User: The target is a sugar kinase from Bacilli.

Target sequence: MGKVVTLGEIMLRLSTEQGTRIDSSKRFAAHYGGGEANVAISLANYGHEAIFATKVPDNALGKAVKKHLQCYGVDTKQVLSGGPRLGTYYMETGSGERAASVIYDRAGSSFAEMDHLEWSLEELFQGIDIFHVSGITPALSKKWQKMTKQVIEAAKRAGCLISFDINYRGKLWTQQEASEVIHQLLPLVDICSAGKMDALYLLGIEKAPEAEEQPLIYYYIICQIKRDKTFHLRNSKKLLMVFGN

Starting minibinder: MSEASEKELAKDLALVLAQAFAERAEENGEPVNLGVMLMDDDGNVYQDSFTSDDLEEKIEAFFEEV

Backbone model:
């Protein structure tokens, strides 16, 4: 079984009852989620040792996040306590032809407000096989752009493979900002996942397979023997998973 | 830190990410196409593509061959 660290924000999701809109709902179901937290939970379910690194407020919501993660077998020793609040989002559940919708209230969270690394990076990456992070984290602030690179560099020095999910969010930053930051990170990345549009616009993968009778081509490299692989988006020899239609 | 442990973790990570996207695509009624490419130590390139219907089986088979 492998050992993985994922790092990112986990938020409170408040979901309406089925068929109910936010403006008429009297009850919300509370859940906790974040892309990297959910990856850690799923990998723990596969029997891997999963550690989730984040920061939550020192209050009942922060305690609830820790309970949630522990309930799914995720190690919480790297969940920091402090800062002003837990990020929140509201979900209107889908009903018939109406798709689900989301309203975010995540500004100024304990994780997003972090302005320097508060983990012992040596302790964080001790004995870890893979470090997983997404493009959401560097999109939160200029400081997180710098801190994300620092964390990835420390993981590489500790011998980790680096997994990066591009996960572009136009509400958080522009494609130009994302491209500049992501291209600085890619030389360090061993495993990359991206949606089709992210691959086209941010990675420069050409030949949209609108597919002039050609199957989708994705880059995917697994190190079975060596750790000195190089990631090439057009001429890449690293693992790339691109999802799309 | 064994090579076998890293390979298994990388496979399961690929499955987790692919299944999360497949669930979103099925909600929209569209299949997911996953492209996969591996290069071995000799420079040989292996690639394949999958749909959401058999994604788990295909990912596992791909990792067994490498």
């Amino acid at each position: 079984m492998g050992k993985v660290v994922t790092l990112g924000e986990i938020m409170l999701r408040l979901s309406t009852e089925q068929g109910t809109r936010i403006d008429s709902s009297k009850r919300f179901a509370a859940h906790y989620g974040g892309g990297e937290a959910n990856v850690a939970i799923s990998l723990a379910n596969y029997g891997h040792e999963a550690i989730f690194a984040t920061k939550v407020p020192d209050n009942a919501l922060g305690k609830a996040v820790k309970k949630h993660l522990q309930c799914y077998g995720v190690d919480t020793k790297q969940v920091l306590s402090g800062g002003p609040r837990l990020g929140t989002y509201y979900m209107e559940t889908g009903s018939g032809e109406r798709a689900a919708s989301v309203i975010y209230d995540r500004a100024g969270s304990s994780f997003a407000e972090m302005d320097h690394l508060e983990w012992s990076l040596e302790e964080l990456f001790q004995g870890i096989d893979i470090f997983h992070v997404s493009g959401i984290t560097p999109a939160l602030s200029k400081k997180w752009q710098k801190m994300t690179k620092q964390v990835i560099e420390a993981a590489k020095r500790a011998g980790c493979l680096i997994s990066f999910d591009i996960n572009y969010r136009g509400k958080l930053w522009t494609q130009q900002e994302a491209s500049e930051v992501i291209h600085q990170l890619l030389p360090l990345v061993d495993i990359c996942s991206a949606g089709k549009m992210d691959a086209l616009y941010l990675l420069g993968i050409e030949k949209a397979p609108e597919a002039e009778e050609q199957p989708l081509i994705y880059y995917y490299i697994i190190c079975q023997i060596k750790r000195d692989k190089t990631f090439h988006l057009r001429n890449s020899k690293k693992l790339l998973m691109v999802f799309g239609n | 830190m064994s090579e076998a442990s890293e390979k298994e973790l990388a496979k399961d990570l690929a499955l987790v990410l692919a299944q999360a996207f497949a669930e979103r695509a099925e909600e929209n009624g569209e299949p997911v196409n996953l492209g996969v490419m591996l290069m071995d130590d000799d420079g040989n390139v292996y690639q394949d593509s999958f749909t959401s219907d058999d994604l788990e089986e295909k990912i596992e088979a791909f990792f067994e061959e490498v």

All structures and binding outcomes here are computer predictions, not measurements.

Assuming a binder with M1L and A10L were built, would it beat the starting design?

Advisor: Most likely, yes, by a large predicted margin, so both changes carry forward. At the binder's tip, L1 rests against target D129, which methionine only grazed. In the first helix, L10 settles against target I191, which alanine scarcely reached. The binder repositions, bringing its L13 against I191 too. Better hydrophobic filling plausibly helps, though the two changes aren't separated.

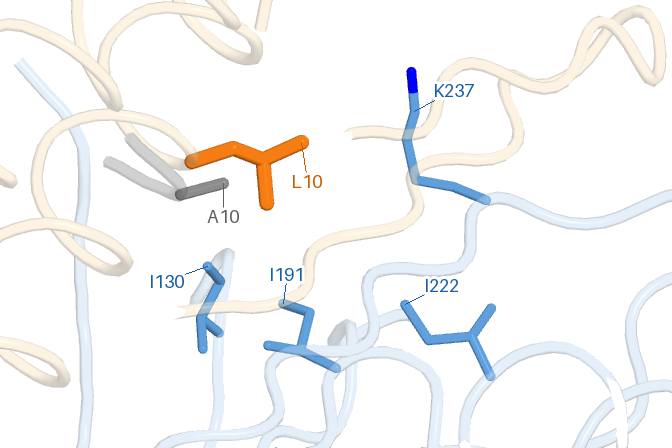
A10L beside target I130 and I191, with the old side chain gray, the new one orange and target residues blue. In every panel, a dashed line is a polar contact in that particular model; the description keeps to bonds found in a majority of the models.

User: True or false: L9I with E27Y would cost the new best design some binding.

Advisor: True, predicted binding falls. In the first helix, I9 keeps leucine's target partners, G2, V4, H48 and I130, while Y27 adds a contact with target A100. The contacts don't explain the loss, though isoleucine generally suits helices less well than leucine.

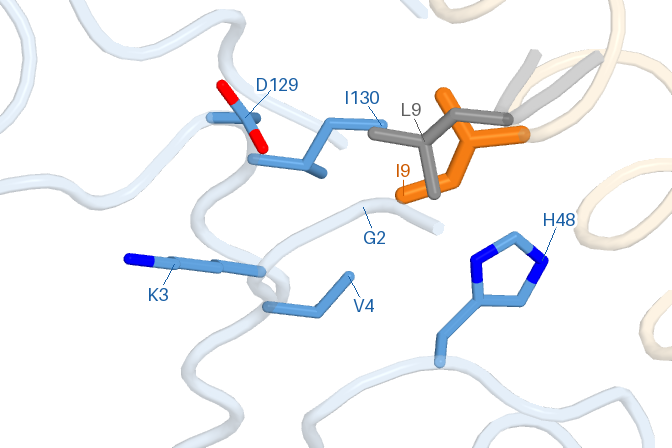
L9I among target G2, V4, H48 and I130.

User: Are E6D, L15A and G35E tolerated without loss of affinity?

Advisor: No, predicted affinity drops. Two helix side chains shorten: D6 gives up glutamate's salt bridge to target K237, and A15 hardly reaches target Y46. On the binder's first strand, E35 keeps its backbone hydrogen bond to target V242 and adds contact with L216. The lost reach may outweigh that gain.

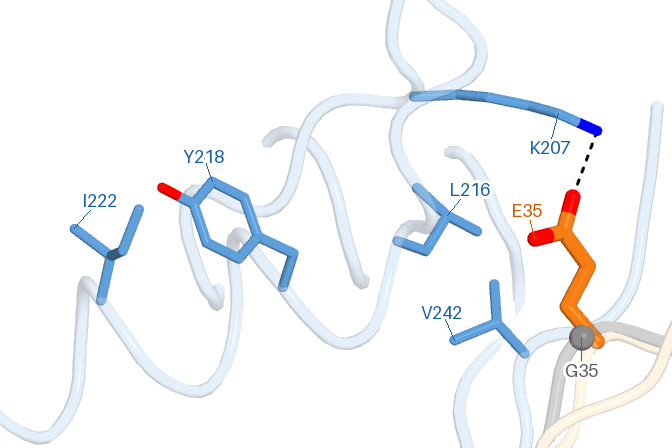
G35E near target L216, Y218 and V242.

User: Is the variant with E6K, L13A and A14P a poorer binder than the best design so far?

Advisor: Yes, far poorer in the prediction, which finds no reliable bound arrangement. Previously, binder E6 paired with target K237, L13 lay against I130 and I191, and A14 against M241. Reversing a charge, shrinking a hydrophobic side chain and putting proline inside a helix could each do harm.

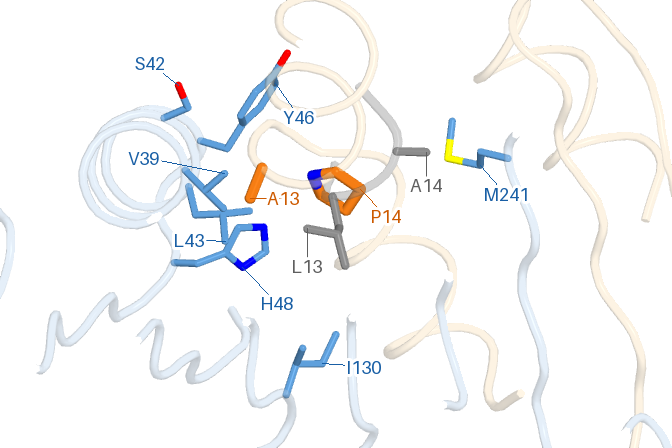
L13A and A14P laid onto the earlier design's pose, near target L43, I130 and M241.

User: Would a variant carrying L17F, L38P and F63M outdo the best design so far?

Advisor: Probably not; it is predicted to fall far short. F17 engages target H132, I191, S193 and I221, where leucine made only light contacts. But strand residue 38 and second-helix residue 63 both largely let go of target L239, and the binder moves, separating its L10 from target I191. Proline also lacks the backbone NH used in strand pairing, which may contribute.

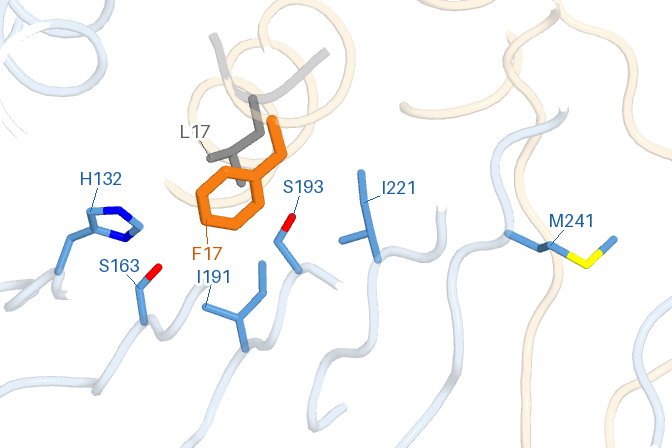
L17F among target H132, I191, S193 and I221.

User: True or false: F21S with V36Y would weaken binding.

Advisor: True, the model expects weaker binding. In the binder's helix, F21 covered target G195, F243 and G244, while serine keeps only F243. On the strand, Y36 leans on target M241, which valine just brushed, and the binder sits differently. Serine may be too small for its site, but tyrosine could also be responsible.

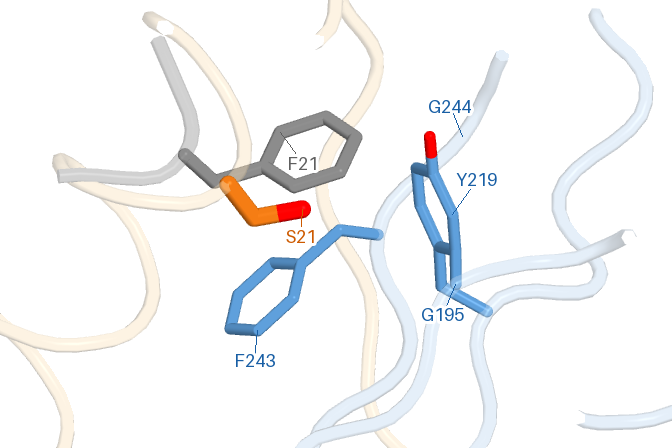
F21S near target G195, F243 and G244.

User: Can the binder take A20Q and L38Y without losing affinity?

Advisor: Yes, and predicted affinity even improves, so both join the best design so far. A20 had no lasting target contact, whereas glutamine reaches from the helix to hydrogen-bond with the backbone of target G35. On the strand, Y38 extends leucine's contact with target L239 to L240. Either the polar bond or the broader ring could account for the gain.

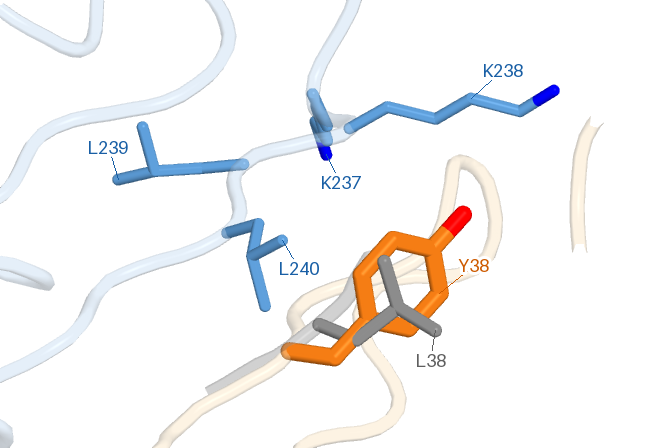
L38Y beside target K238, L239 and L240.

User: Do Q19N, L34R and Y38H make a poorer binder?

Advisor: Yes, a much poorer one by prediction. The smaller, more polar H38 loses target L239 and only skims L240. N19 drops a faint contact with target Y46, and R34 drops light ones with Y218, F243 and G244. The binder is displaced, and its L13, L15 and L17 each lose a target partner. Weaker hydrophobic support along the strand may be the cause.

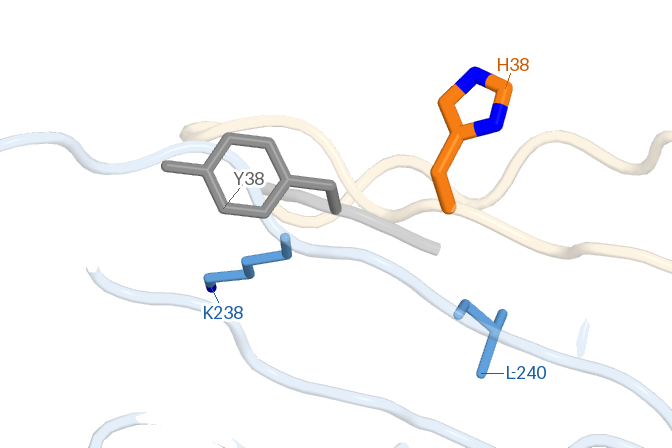
Y38H near target K238 and L240, with the old binder laid onto the new pose.

User: If L17P and D41S were built in, would the result beat the best design so far?

Advisor: Probably not; predicted binding declines. P17 still meets target S193 and V242, but binder L13 loses target I191 and V16 loses Y46, perhaps because proline distorts their helix. In the loop after the strand, S41 stays against target K238 but lacks aspartate's hydrogen bond to that backbone.

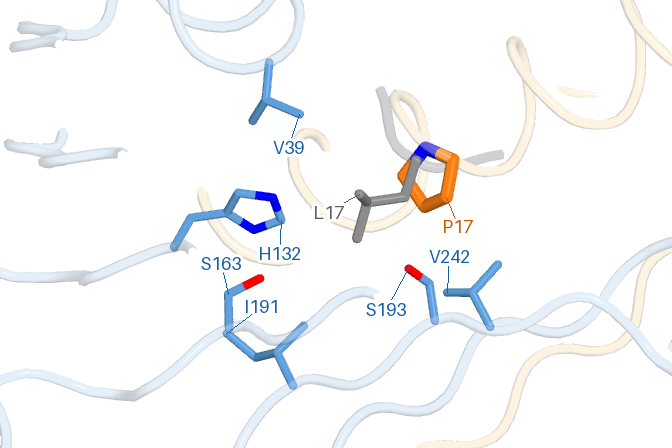
L17P near target S193 and V242.

User: True or false: A14Q with A25F would cost some binding.

Advisor: True, and the predicted loss is large. In the binder's helix, A14 lightly touched target L240 and V242, and A25 grazed N245. Neither larger replacement holds a contact. The binder shifts, pulling L13 off target L43 and I191, which suggests that at least one site has little spare room.

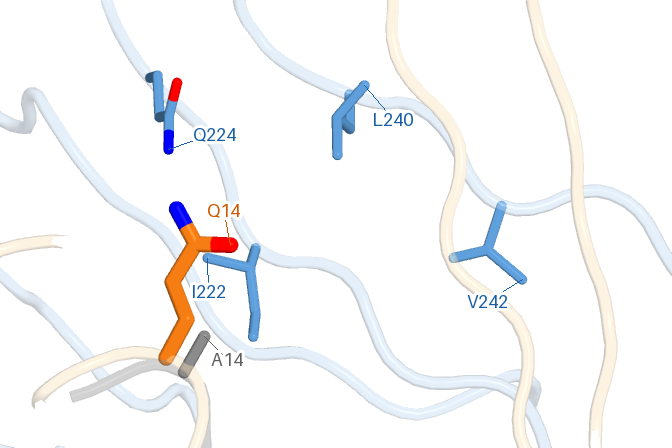
A14Q near target L240 and V242.

User: Are L10I, Y38W and M39Y tolerated with affinity intact?

Advisor: No, computed affinity is lower. I10 keeps target I191 but trades L240 for L161. On the strand, W38 keeps target L240 but loses L239, as does binder M37. Y39 retains its backbone hydrogen bond to target L239. Fit here seems to depend on shape as well as hydrophobicity.

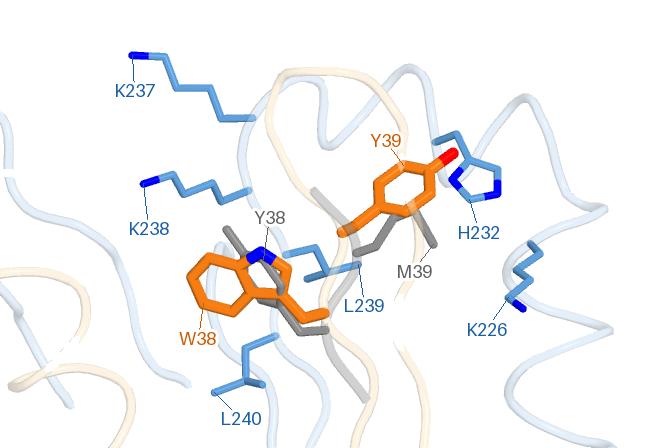
M39Y and Y38W near target K238, L239 and L240.

User: Is the V16L, L34Y and S49M variant a poorer binder?

Advisor: Yes, it is modelled as far poorer. L16 keeps target V39 and S42 but exchanges Y46 for L43. On the binder's strands, Y34 firms up contact with target F243, and M49 newly reaches P215 and L216. Meanwhile, binder L13 loses target L43, and L17 and F21 lose V242. The added bulk may unsettle the helix's fit.

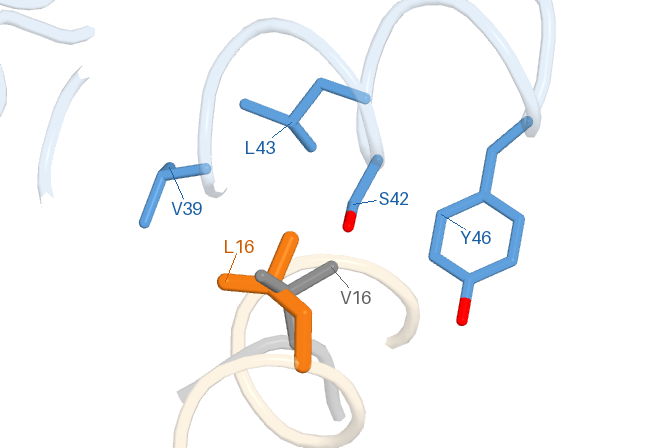
V16L among target V39, S42, L43 and Y46.

User: Assuming L1G and R24E were made, would they improve on the best design so far?

Advisor: Probably not; the prediction is weaker binding. Glycine abandons leucine's contact with target D129. In the helix, E24 forms a salt bridge with target R169, where arginine merely brushed N167. Yet the binder resettles, with L17 and F21 both leaving target S193. The new charge pair apparently doesn't make up for the lost packing.

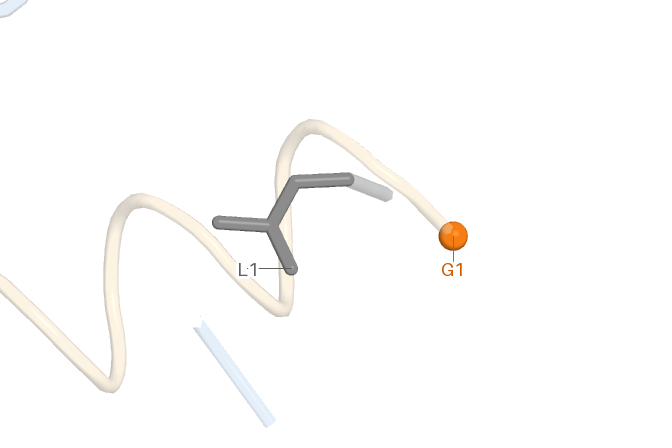
L1G, with the old binder laid onto the new pose.

User: True or false: L1M, K11M and D12H would cost binding.

Advisor: False; predicted binding is retained at about the same level, and the best design so far stays. M1 contacts target D129 as leucine did, and helix position 11 remains out of contact. H12 preserves aspartate's contacts with target Y46 and H48, including the hydrogen bond to H48, so a negative charge seems unnecessary there.

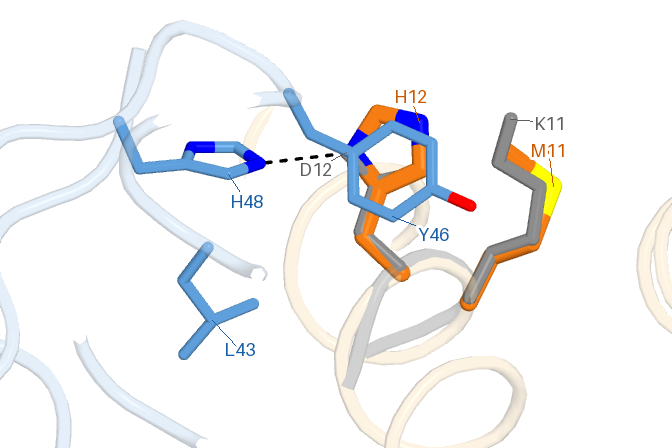
D12H and K11M near target L43, Y46 and H48.

User: Are Q19M, E27M and V32L tolerated without loss of affinity?

Advisor: Yes, with predicted affinity about unchanged, so they aren't kept. M19 grazes target Y46 as glutamine did, and M27 loses a faint contact with A99. In the binder's loop, L32 meets target Y219, where valine skimmed N245. These positions appear peripheral.

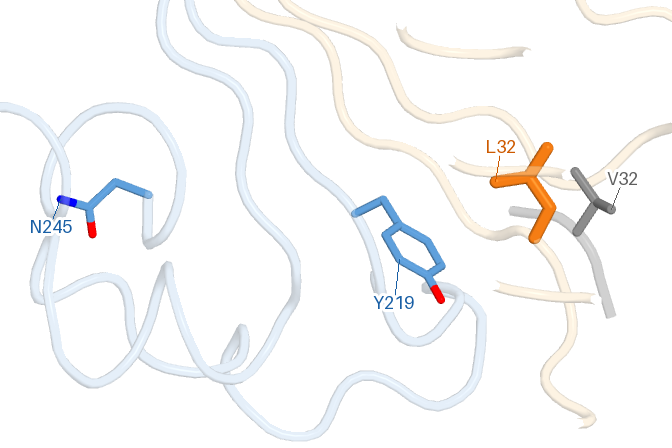
V32L near target Y219 and N245.

User: Is the variant with F21Q, P31K and G35K a poorer binder than the best design so far?

Advisor: No, it is predicted to be better, and all three carry forward. F21 spread over target S193 to G195 and V242 to G244. Glutamine covers less, keeping G244, but hydrogen-bonds to S193, which serine at this position did not. Loop residue K31 keeps the backbone hydrogen bond to target N245. K35 retains strand pairing with target F243 and adds contacts with Y218 and F243, plausibly through its long carbon chain. No one change can be credited.

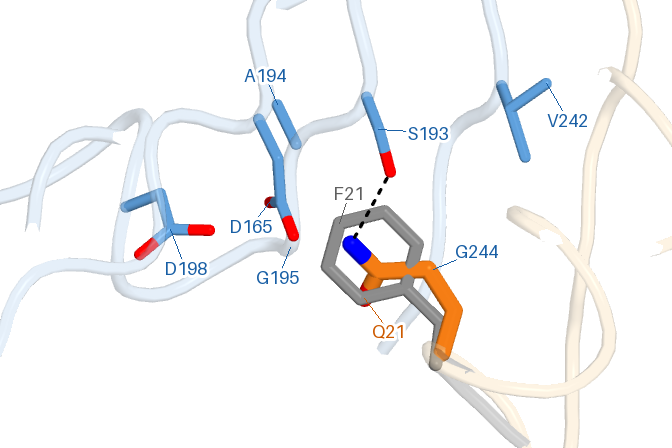
F21Q near target S193, G195 and G244.

User: Would adding D12Y and D40Q beat that design?

Advisor: Probably not; it is expected to bind less well. Y12 still lies against target Y46 and H48 but lacks the hydrogen bond to H48 that both aspartate and histidine made. At the strand's end, Q40 loses aspartate's light contact with target K237 and K238. The missing bond or the removal of negative charge near those lysines could explain it.

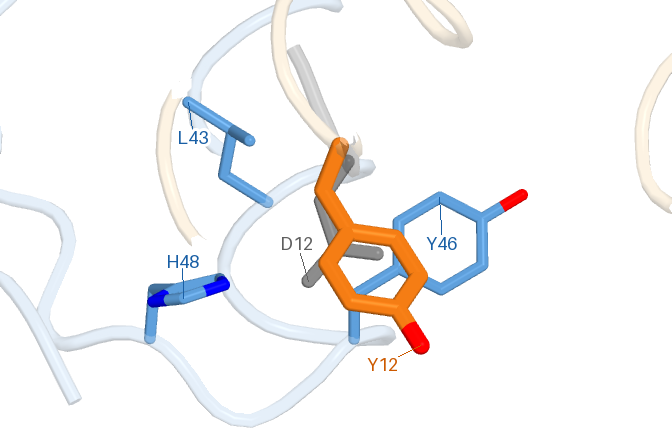
D12Y beside target Y46 and H48.

User: True or false: S5E, L15I and D48T would give up some binding.

Advisor: False; predicted binding holds about level, so the best design so far stands. E5 brushes target M1 as serine did, and position 48 on the second strand stays clear of the target. I15 loosens its contact with target Y46, while binder E56 gains a hydrogen bond to that tyrosine, possibly compensating.

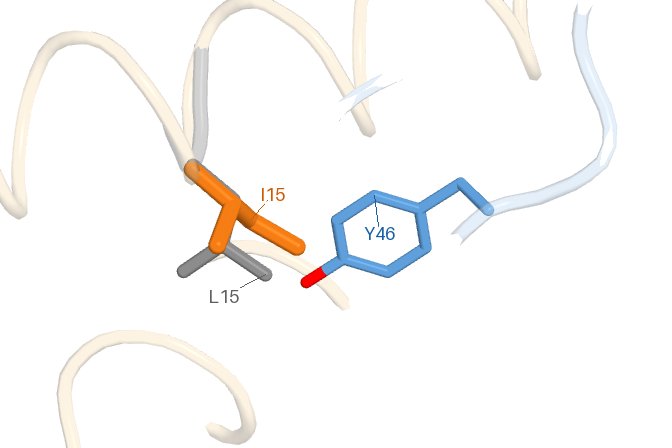
L15I beside target Y46.

User: Which design is best overall, and what does this target want?

Advisor: The best carries M1L, A10L, A20Q, F21Q, P31K, G35K and L38Y. It is predicted to bind far better than the start, with a confidently modelled interface.

Final sequence: LSEASEKELLKDLALVLAQQQAERAEENGEKVNLKVMYMDDDGNVYQDSFTSDDLEEKIEAFFEEV

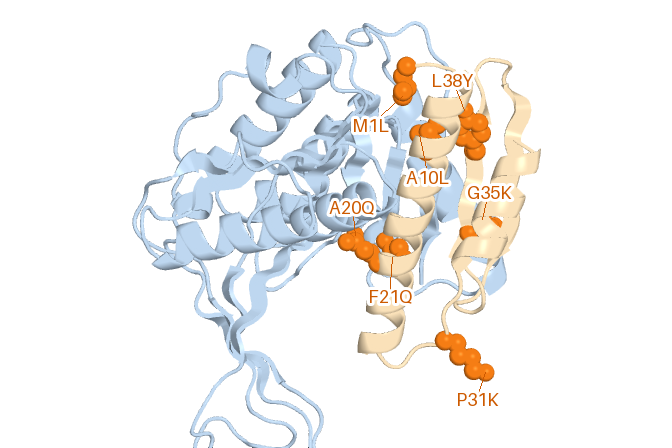
The final complex, with the target pale blue, the binder pale orange and side chains differing from the start as orange spheres.

The predictions favor a helix with a closely fitted hydrophobic face, though grouped changes leave each position's role an inference. Binder L9, L10 and L13 cover target V4, L43, I130 and I191. V16 meets target V39, S42 and Y46, L17 meets S193 and V242, and a small A14 sits against L240.

Around that face, they favor hydrogen-bonding side chains: aspartate or histidine at binder position 12 for target H48, Q20 for the G35 backbone and Q21 for S193. Acidic binder residues E6 and D41 suit the basic patch at target R234 and K238.

They also favor backbone pairing of binder residues 33 to 39 with target L239 to N245, supported by a long K35 against target Y218 and F243, and Y38 against K238 and L240.

The predictions argue against proline in the helix or strand, shrinking binder L13, enlarging A14 or V16, and adding contacts at the expense of the helix's existing fit.